The binder covered a mixed surface on a LysR family substrate-binding domain-containing protein from Actinomycetes, made up of β-strands, nearby helices and the loops between them. The designs were 94-residue minibinders. All structures and binding outcomes described here were predicted by computer, and none was measured.

Target sequence: MVRAVRRRLPGLDLATEETTIAPLVEGLRKGRYDVAFTRPPLVEGLENRTLVSEPVCAVLPEGHPLAQRAELTLGELAGEHWVLTPRSSWEPWHRAFDESFRAAGFTPDVVRRDASVQSLLGLVAAGVGVTRLARSASNLRRTGVVFVPLTGESVPTEMVWLSGNDSPALHRLLDVVTEMAAATDFTRSG

Starting binder: SSDFDFDEFFERAREAAREGDIEELKELLEELKRETDDPEVIEKIDNAVEVLELIDEGFIVVDGKPFFSSLLLYIVLWALIVFLAARARKKRSS

Folding the sequences together gives this model.
Amino acid sequence: MVRAVRRRLPGLDLATEETTIAPLVEGLRKGRYDVAFTRPPLVEGLENRTLVSEPVCAVLPEGHPLAQRAELTLGELAGEHWVLTPRSSWEPWHRAFDESFRAAGFTPDVVRRDASVQSLLGLVAAGVGVTRLARSASNLRRTGVVFVPLTGESVPTEMVWLSGNDSPALHRLLDVVTEMAAATDFTRSG
Amino acid sequence: SSDFDFDEFFERAREAAREGDIEELKELLEELKRETDDPEVIEKIDNAVEVLELIDEGFIVVDGKPFFSSLLLYIVLWALIVFLAARARKKRSS
Repeated sequence: MVRAVRRRLPGLDLATEETTIAPLVEGLRKGRYDVAFTRPPLVEGLENRTLVSEPVCAVLPEGHPLAQRAELTLGELAGEHWVLTPRSSWEPWHRAFDESFRAAGFTPDVVRRDASVQSLLGLVAAGVGVTRLARSASNLRRTGVVFVPLTGESVPTEMVWLSGNDSPALHRLLDVVTEMAAATDFTRSG
Repeated sequence: SSDFDFDEFFERAREAAREGDIEELKELLEELKRETDDPEVIEKIDNAVEVLELIDEGFIVVDGKPFFSSLLLYIVLWALIVFLAARARKKRSS
């Protein structure tokens, strides 16, 4: 049992992407946080620096006809049933998702929405549908699914802060990140 | 002289990062700091400790557990690389 988990990891719910982004952005705006490491919030008034990018993958049931491919385009999945997160998790992300699907030439047939990445993987493993997730979601090691990179799709993890923030903590963090980038390339090995 | 065990350091750092044990990561950095009297290295290790403290106090928020563990480890390994680079420079000049 982790006695001080709440204090050290102030958002145990940060494992669910939907709930963490809204309180994260609110915390930046209210000055509770000086900086966040997150997927792009896609909202005004924040500055950013990309730390690392990773592939976005189609997540398919094991044995799916396309599971053996080295990569796919999003349009190749147009005829599939889809499982996604709720739109209420963070509307700016869902607007970006909508644009990606439309650019691929289809509107997904969303048969289920679930708030957690773990639950989405379970739905895919059960054959309810397919989804798209960053490759790092494979670190959850759910059996019964296959991750296949989507051609030309990547997602950054950004350092994000409120515009005009002069905090000494931000400056020290930027110094550390700059030194890390100059000394080694940590994005290749993980 | 100290037989600083870098293999043990790395193993402790990796496990602590995986568990989100910021107290252990800070202790590892304090142990590393005691192995040098180079002011530039000490300052960089202190910066890494401060970043960990800001994360622990909630000034810095990380979205996503897989990335969180990697970020914690990245901070500590950066400090180790700084230490080792300085140690190599000192060895060359003696």

Each variant was made from the best design up to that point, called the working design, and was compared with it.

## Variant 1: E23Q and P66R

The first changes fell at binder Glu23, in helix 2, and Pro66, in helix 4. Neither had known contacts, because the starting design could not be placed reliably on the target. The pair was predicted to underperform that design. The variant could not be placed reliably either, so the comparison was uncertain and had no structural explanation. The starting design was kept.

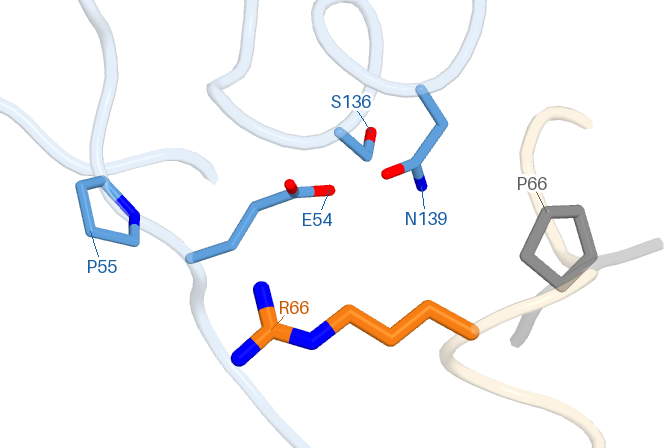
P66R is shown with target Glu54, Pro55, Ser136 and Asn139, with the old side chain gray, the new one orange and target residues blue, as in all the close-ups. Only one of the repeated predictions is pictured each time, with dashes for its possible hydrogen bonds; the text follows the consensus of the predictions, so the two can differ.

## Variant 2: W78Y

Binder Trp78, in helix 4, likewise had no assignable partners. With W78Y, the predicted affinity was improved, and this became the working design. The binder now took up a credible position, with Tyr78 against target Met180 and Ala183. The smaller ring may have fitted this helical surface more easily than the bulky indole.

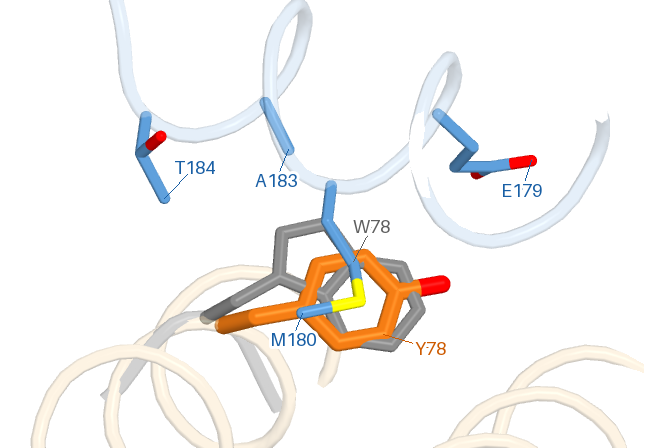
W78Y is shown with target Glu179, Met180, Ala183 and Thr184, the old binder overlaid on the new pose.

## Variant 3: E23N and D56Q

Neither Glu23 nor Asp56, in binder helix 3, touched the target consistently. Introducing E23N and D56Q increased the computed affinity, and both were carried forward. Asn23 still had no regular partner and Gln56 only grazed target Leu9, while binder Ile81 came to rest on target Phe186. That hydrophobic contact or the removal of two negative charges may have helped, but neither change could be credited alone.

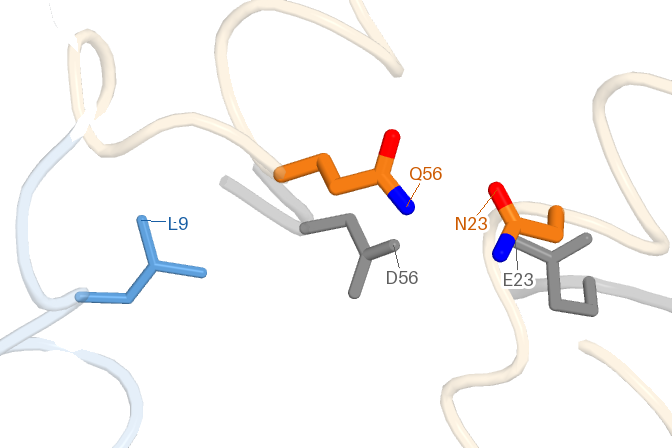
D56Q and E23N are shown with target Leu9.

## Variant 4: F59R and I60V

Binder Phe59, in a loop, lay against target Val5, and Ile60, in the binder's strand, contacted target Val35, Phe37 and Leu173. The model estimated that F59R with I60V diminished binding, and the pair was dropped. The binder shifted, and Arg59 formed a salt bridge with target Asp34 and several hydrogen bonds to nearby backbone. The shorter Val60, however, no longer reached Leu173. The new polar contacts apparently did not repay the lost hydrophobic packing.

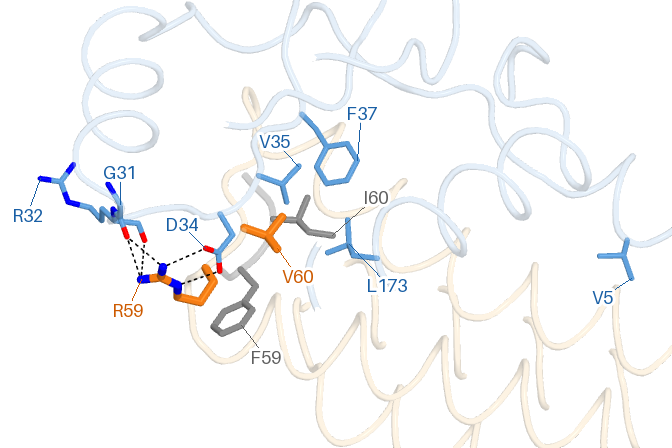
F59R and I60V are shown with target Val5, Gly31, Arg32, Asp34, Val35, Phe37 and Leu173.

## Variant 5: S69I

Binder Ser69, in helix 4, made only slight contact with target Asn139. Given S69I, the variant was expected to surpass the working design in binding, and it took that design's place. Ile69 packed against Asn139, although binder Ser70 lost its hydrogen bond to the same residue. The larger side chain probably covered surface that serine had left open; even a polar target residue can offer a face to pack on.

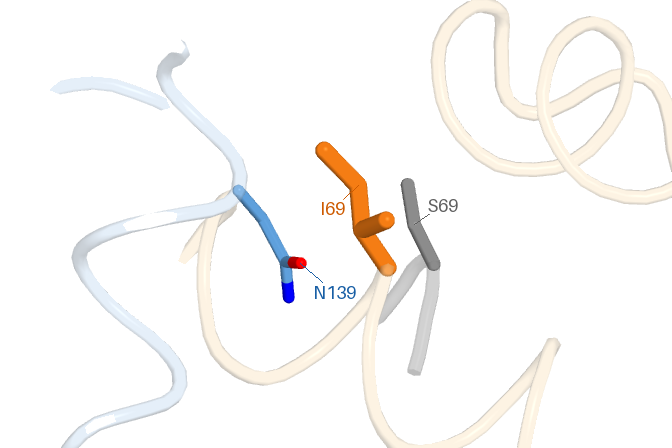
S69I is shown with target Asn139.

## Variant 6: P66V and Y74H

In binder helix 4, Pro66 rested on target Ala137 and Leu140, and its backbone hydrogen-bonded to Asn139. Binder Tyr74 lay against target Leu51, Val52, Met180 and Thr184, with hydrogen bonds to Thr184 and the Met180 backbone. P66V with Y74H was predicted to underperform the working design by a wide margin and was discarded.

The binder moved. Val66 kept the packing and added target Ser136, but lost the backbone bond. His74 still bonded to Thr184 but lost Met180 entirely, perhaps because it was too short. Either change could have caused the decline.

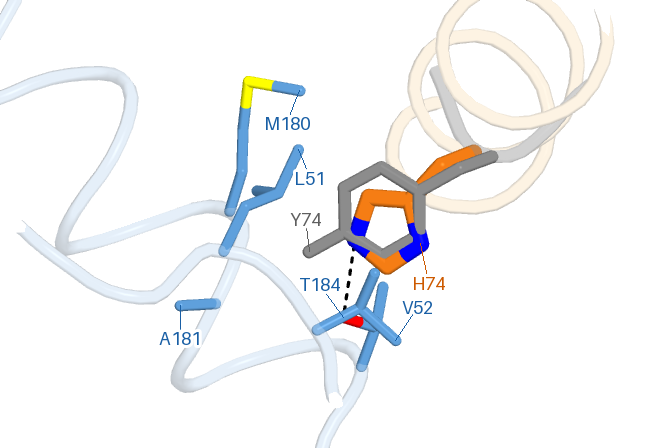
Y74H is shown with target Leu51, Val52, Met180, Ala181 and Thr184.

## Variant 7: S70A

Binder Ser70, in helix 4, brushed target Glu54, Ser136 and Asn139. With S70A, the predicted affinity was roughly conserved, and serine was retained. Ala70 still brushed Ser136 and Asn139, and a few contacts elsewhere were lost, including the salt bridge from binder Glu50 to target Arg172. The hydroxyl seemed to contribute little in this design.

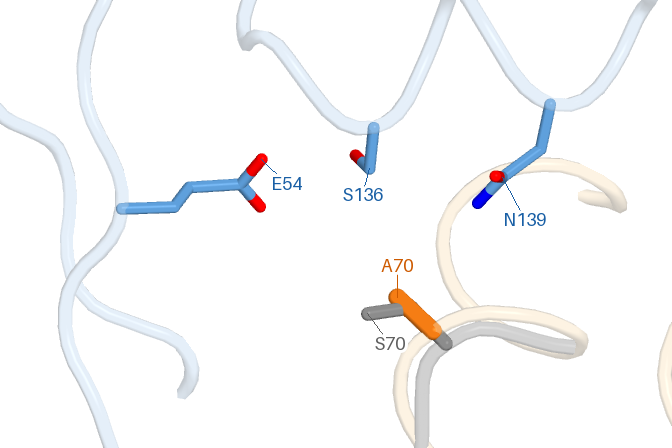
S70A is shown with target Glu54, Ser136 and Asn139.

## Variant 8: V61L and G64H

Val61, in the binder's strand, formed backbone hydrogen bonds with target Val35 and Phe37 and packed against Leu24, Tyr33 and Ala36. Binder Gly64, in the following loop, grazed target Thr20. Introducing V61L and G64H sharply decreased the computed affinity, and both were rejected. No reliable placement remained. Leucine favors strands less than valine does, and histidine cannot bend a loop as freely as glycine, so either might have disturbed the pairing of the strands.

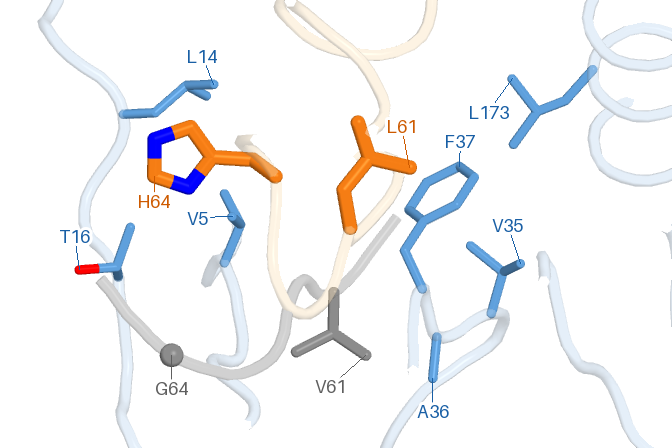
V61L and G64H are shown with target Val5, Leu14, Thr16, Val35, Ala36, Phe37 and Leu173.

## Variant 9: I60L and L71M

Binder Ile60 and Leu71, the latter in helix 4, both contacted target Phe37, and Ile60 also reached Val35 and Leu173. The model estimated that I60L with L71M greatly diminished binding, so neither was kept. Both new side chains retained their partners, and direct contacts therefore did not explain the result. Farther away, binder Tyr74 lost its bond to the target Met180 backbone and binder Ile81 left target Phe186, suggesting that helix 4 had been slightly reseated.

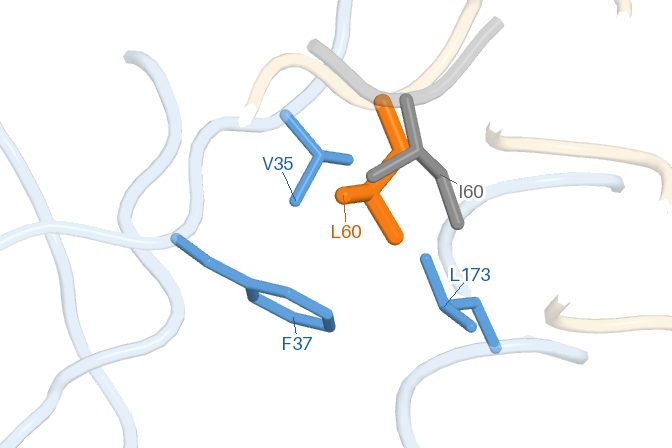
I60L is shown with target Val35, Phe37 and Leu173.

## Variant 10: I55F

Binder Ile55, in helix 3, had no lasting contact with the target. Given I55F, the variant was expected to fall far short of the working design in binding, and it was set aside. Phe55 reached target Phe37 and binder Ser70 regained its bond to target Asn139, while binder Asp63 left target Thr20. These contacts did not account for so large a decline, though the ring may have crowded the binder residues already gathered around Phe37.

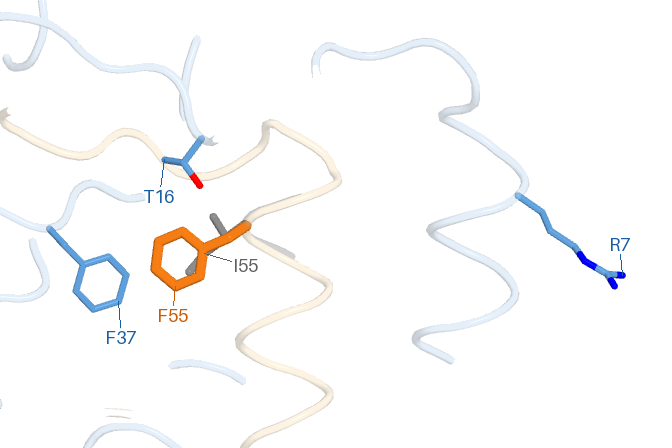
I55F is shown with target Arg7, Thr16 and Phe37.

## Variant 11: L71P and Y78M

Binder Leu71 rested on target Phe37. Binder Tyr78 by now lay across target Glu179, Met180, Ala183 and Thr184 and hydrogen-bonded to Glu179. L71P with Y78M was predicted to perform far below the working design and was abandoned. The binder could no longer be placed with confidence. Proline probably disrupted helix 4, and methionine lacked tyrosine's ring and hydroxyl, but the two effects could not be separated.

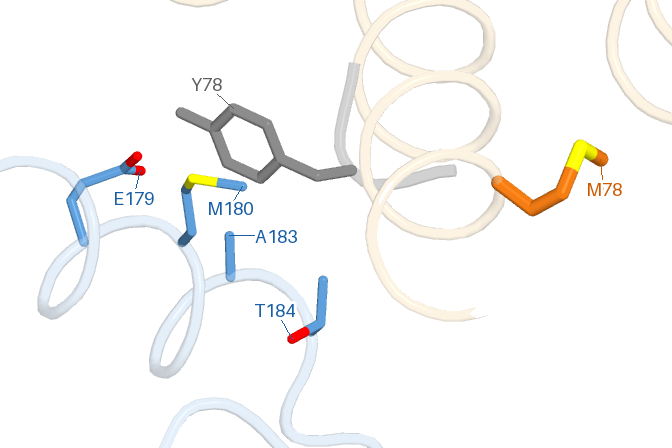
Y78M is shown with target Glu179, Met180, Ala183 and Thr184, the variant overlaid on the earlier design's pose.

## Variant 12: V61Y and K65W

Binder Val61 paired with the target strand, and Lys65, at the start of helix 4, lay against target Leu14. With V61Y and K65W, the predicted affinity was compromised, and the working design stood. Both aromatic residues kept the old contacts, but the binder shifted, separating its Ile60 from target Val35 and its Asp63 from target Thr20. The added bulk seemed to displace neighbors without finding new partners.

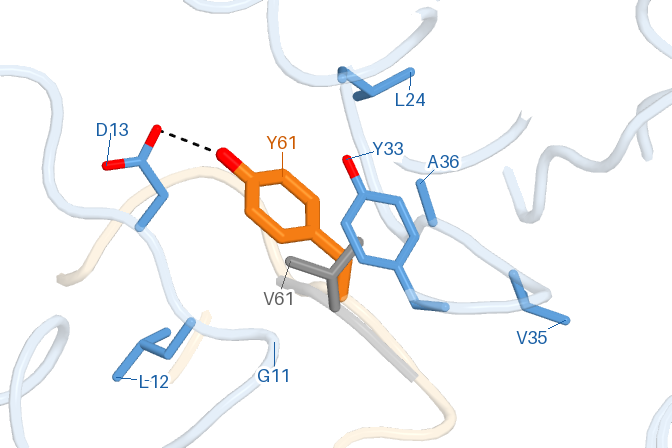
V61Y is shown with target Gly11, Leu12, Asp13, Leu24, Tyr33, Val35 and Ala36.

## Variant 13: N47W

Binder Asn47, in helix 3, hydrogen-bonded to target Arg172 and packed against Val176. Introducing N47W greatly decreased the computed affinity, and asparagine was kept. Trp47 still touched Val176 but lost the hydrogen bond. Several packing contacts appeared elsewhere, while binder Asp63 and Phe67 lost target Thr20 and Thr38, respectively. A compact polar group evidently suited this place beside an arginine better than a large ring.

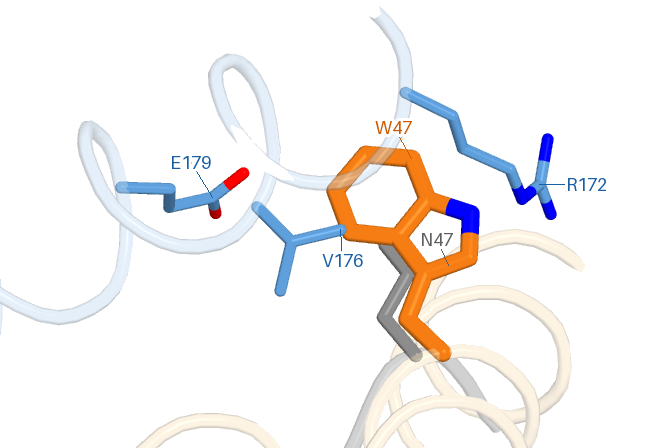
N47W is shown with target Arg172, Val176 and Glu179.

## Variant 14: F68Q and F83Y

Binder Phe68 and Phe83, both in helix 4, had no consistent target partners. The model estimated that F68Q with F83Y boosted binding, and this became the working design. Gln68 lightly touched target Leu14 and Ala15, and Tyr83 stayed clear of the target.

Elsewhere, binder Glu57 packed against target Arg8, binder Asp63 formed a salt bridge with target Arg39, and binder Ser70 bonded to target Asn139, although contacts with target Ala36 and Thr20 were lost. The benefit was probably indirect and could not be assigned to one change.

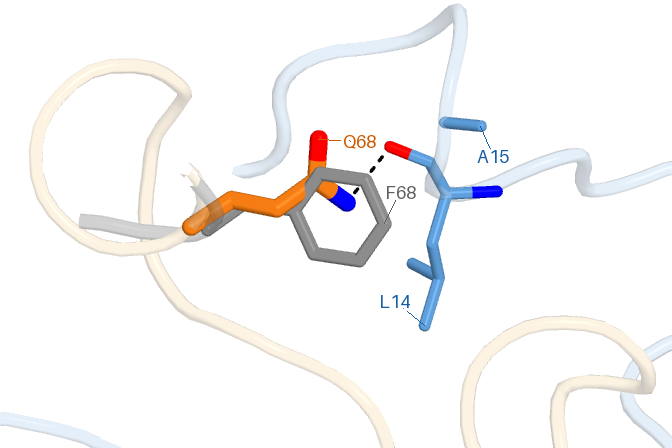
F68Q is shown with target Leu14 and Ala15.

## Variant 15: I55F and G58L

Binder Ile55 lacked a regular target partner, and Gly58, in the loop after helix 3, grazed target Arg7, Leu14 and Tyr33. Given I55F and G58L, the variant was expected to bind less well than the working design, and it was not adopted.

The binder shifted, bringing Phe55 onto target Leu14, Phe37 and Leu173, and Leu58 onto target Asp34, Ala169, Leu170 and Leu173, with a backbone bond to Arg8. Binder Arg18, Lys44 and Glu57 lost their packing on target Arg141, Glu179 and Arg8, respectively. The extra hydrophobic contact apparently did not make up for the disturbed fit.

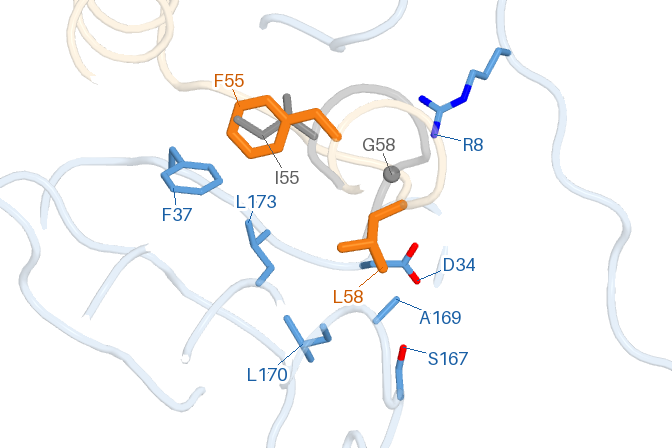
G58L and I55F are shown with target Arg8, Asp34, Phe37, Ser167, Ala169, Leu170 and Leu173, the old binder overlaid on the new pose.

## Variant 16: Y74F

Y74F removed only the hydroxyl of binder Tyr74, which bonded to target Thr184 and the Met180 backbone. The variant was predicted to underperform the working design severely and was rejected. Phe74 kept all four packing partners but lost both hydrogen bonds, and the salt bridge from binder Asp63 to target Arg39 also disappeared. The hydroxyl probably anchored helix 4, a reading consistent with the partial loss of these bonds in the His74 variant.

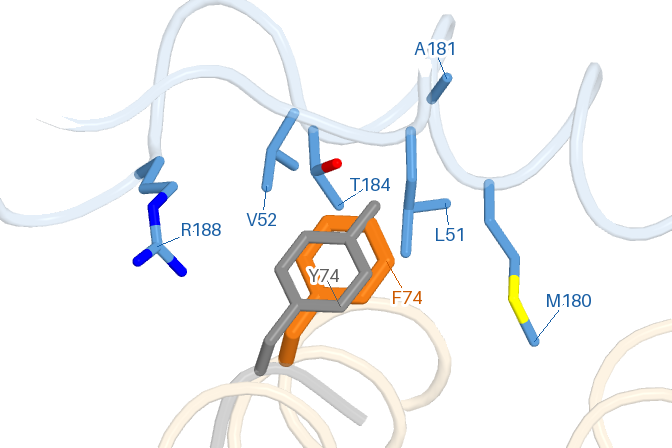
Y74F is shown with target Leu51, Val52, Met180, Ala181, Thr184 and Arg188.

## The final design and the target's preferences

Variant 14 was the best design overall, carrying E23N, D56Q, F68Q, S69I, W78Y and F83Y. It was predicted to bind far better than the starting design, through a confidently modelled interface.

Final binder: SSDFDFDEFFERAREAAREGDINELKELLEELKRETDDPEVIEKIDNAVEVLELIQEGFIVVDGKPFQISLLLYIVLYALIVYLAARARKKRSS

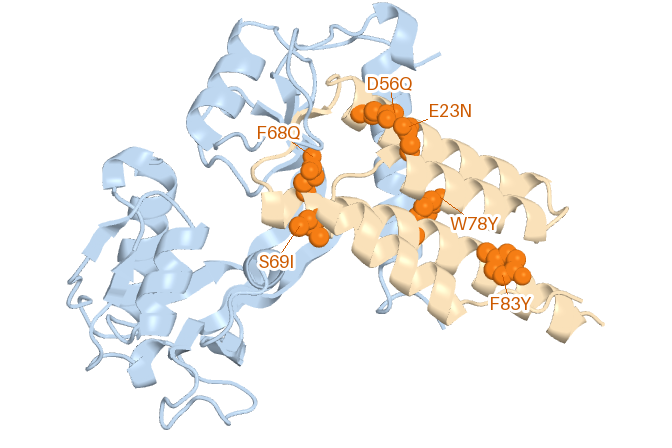
The final complex is shown with the target pale blue, the binder pale orange and the side chains that differ from the start as orange spheres.

The predictions favored a binder that paired a short strand with target Val35 and Phe37 and laid helices over the surrounding surface. Along helix 4, they favored Tyr74 for its ring and hydroxyl together, Tyr78 against target Glu179 and Met180, and isoleucine at position 69 against target Asn139. Position 70 accepted serine or alanine. In helix 3, the small, polar Asn47 suited target Arg172, and salt bridges from binder Lys44, Glu50 and Asp63 to target Glu179, Arg172 and Arg39 completed the modelled interface.

The predictions also favored keeping β-branched Ile60 and Val61 in the binder's strand, Leu71 against target Phe37, and Gly64 and Pro66 around the start of helix 4, although these positions were changed only in pairs. They disfavored large aromatic residues at binder positions 47 and 55, loss of the Tyr74 hydroxyl and, less certainly, proline in the middle of helix 4 or added bulk in and around the strand.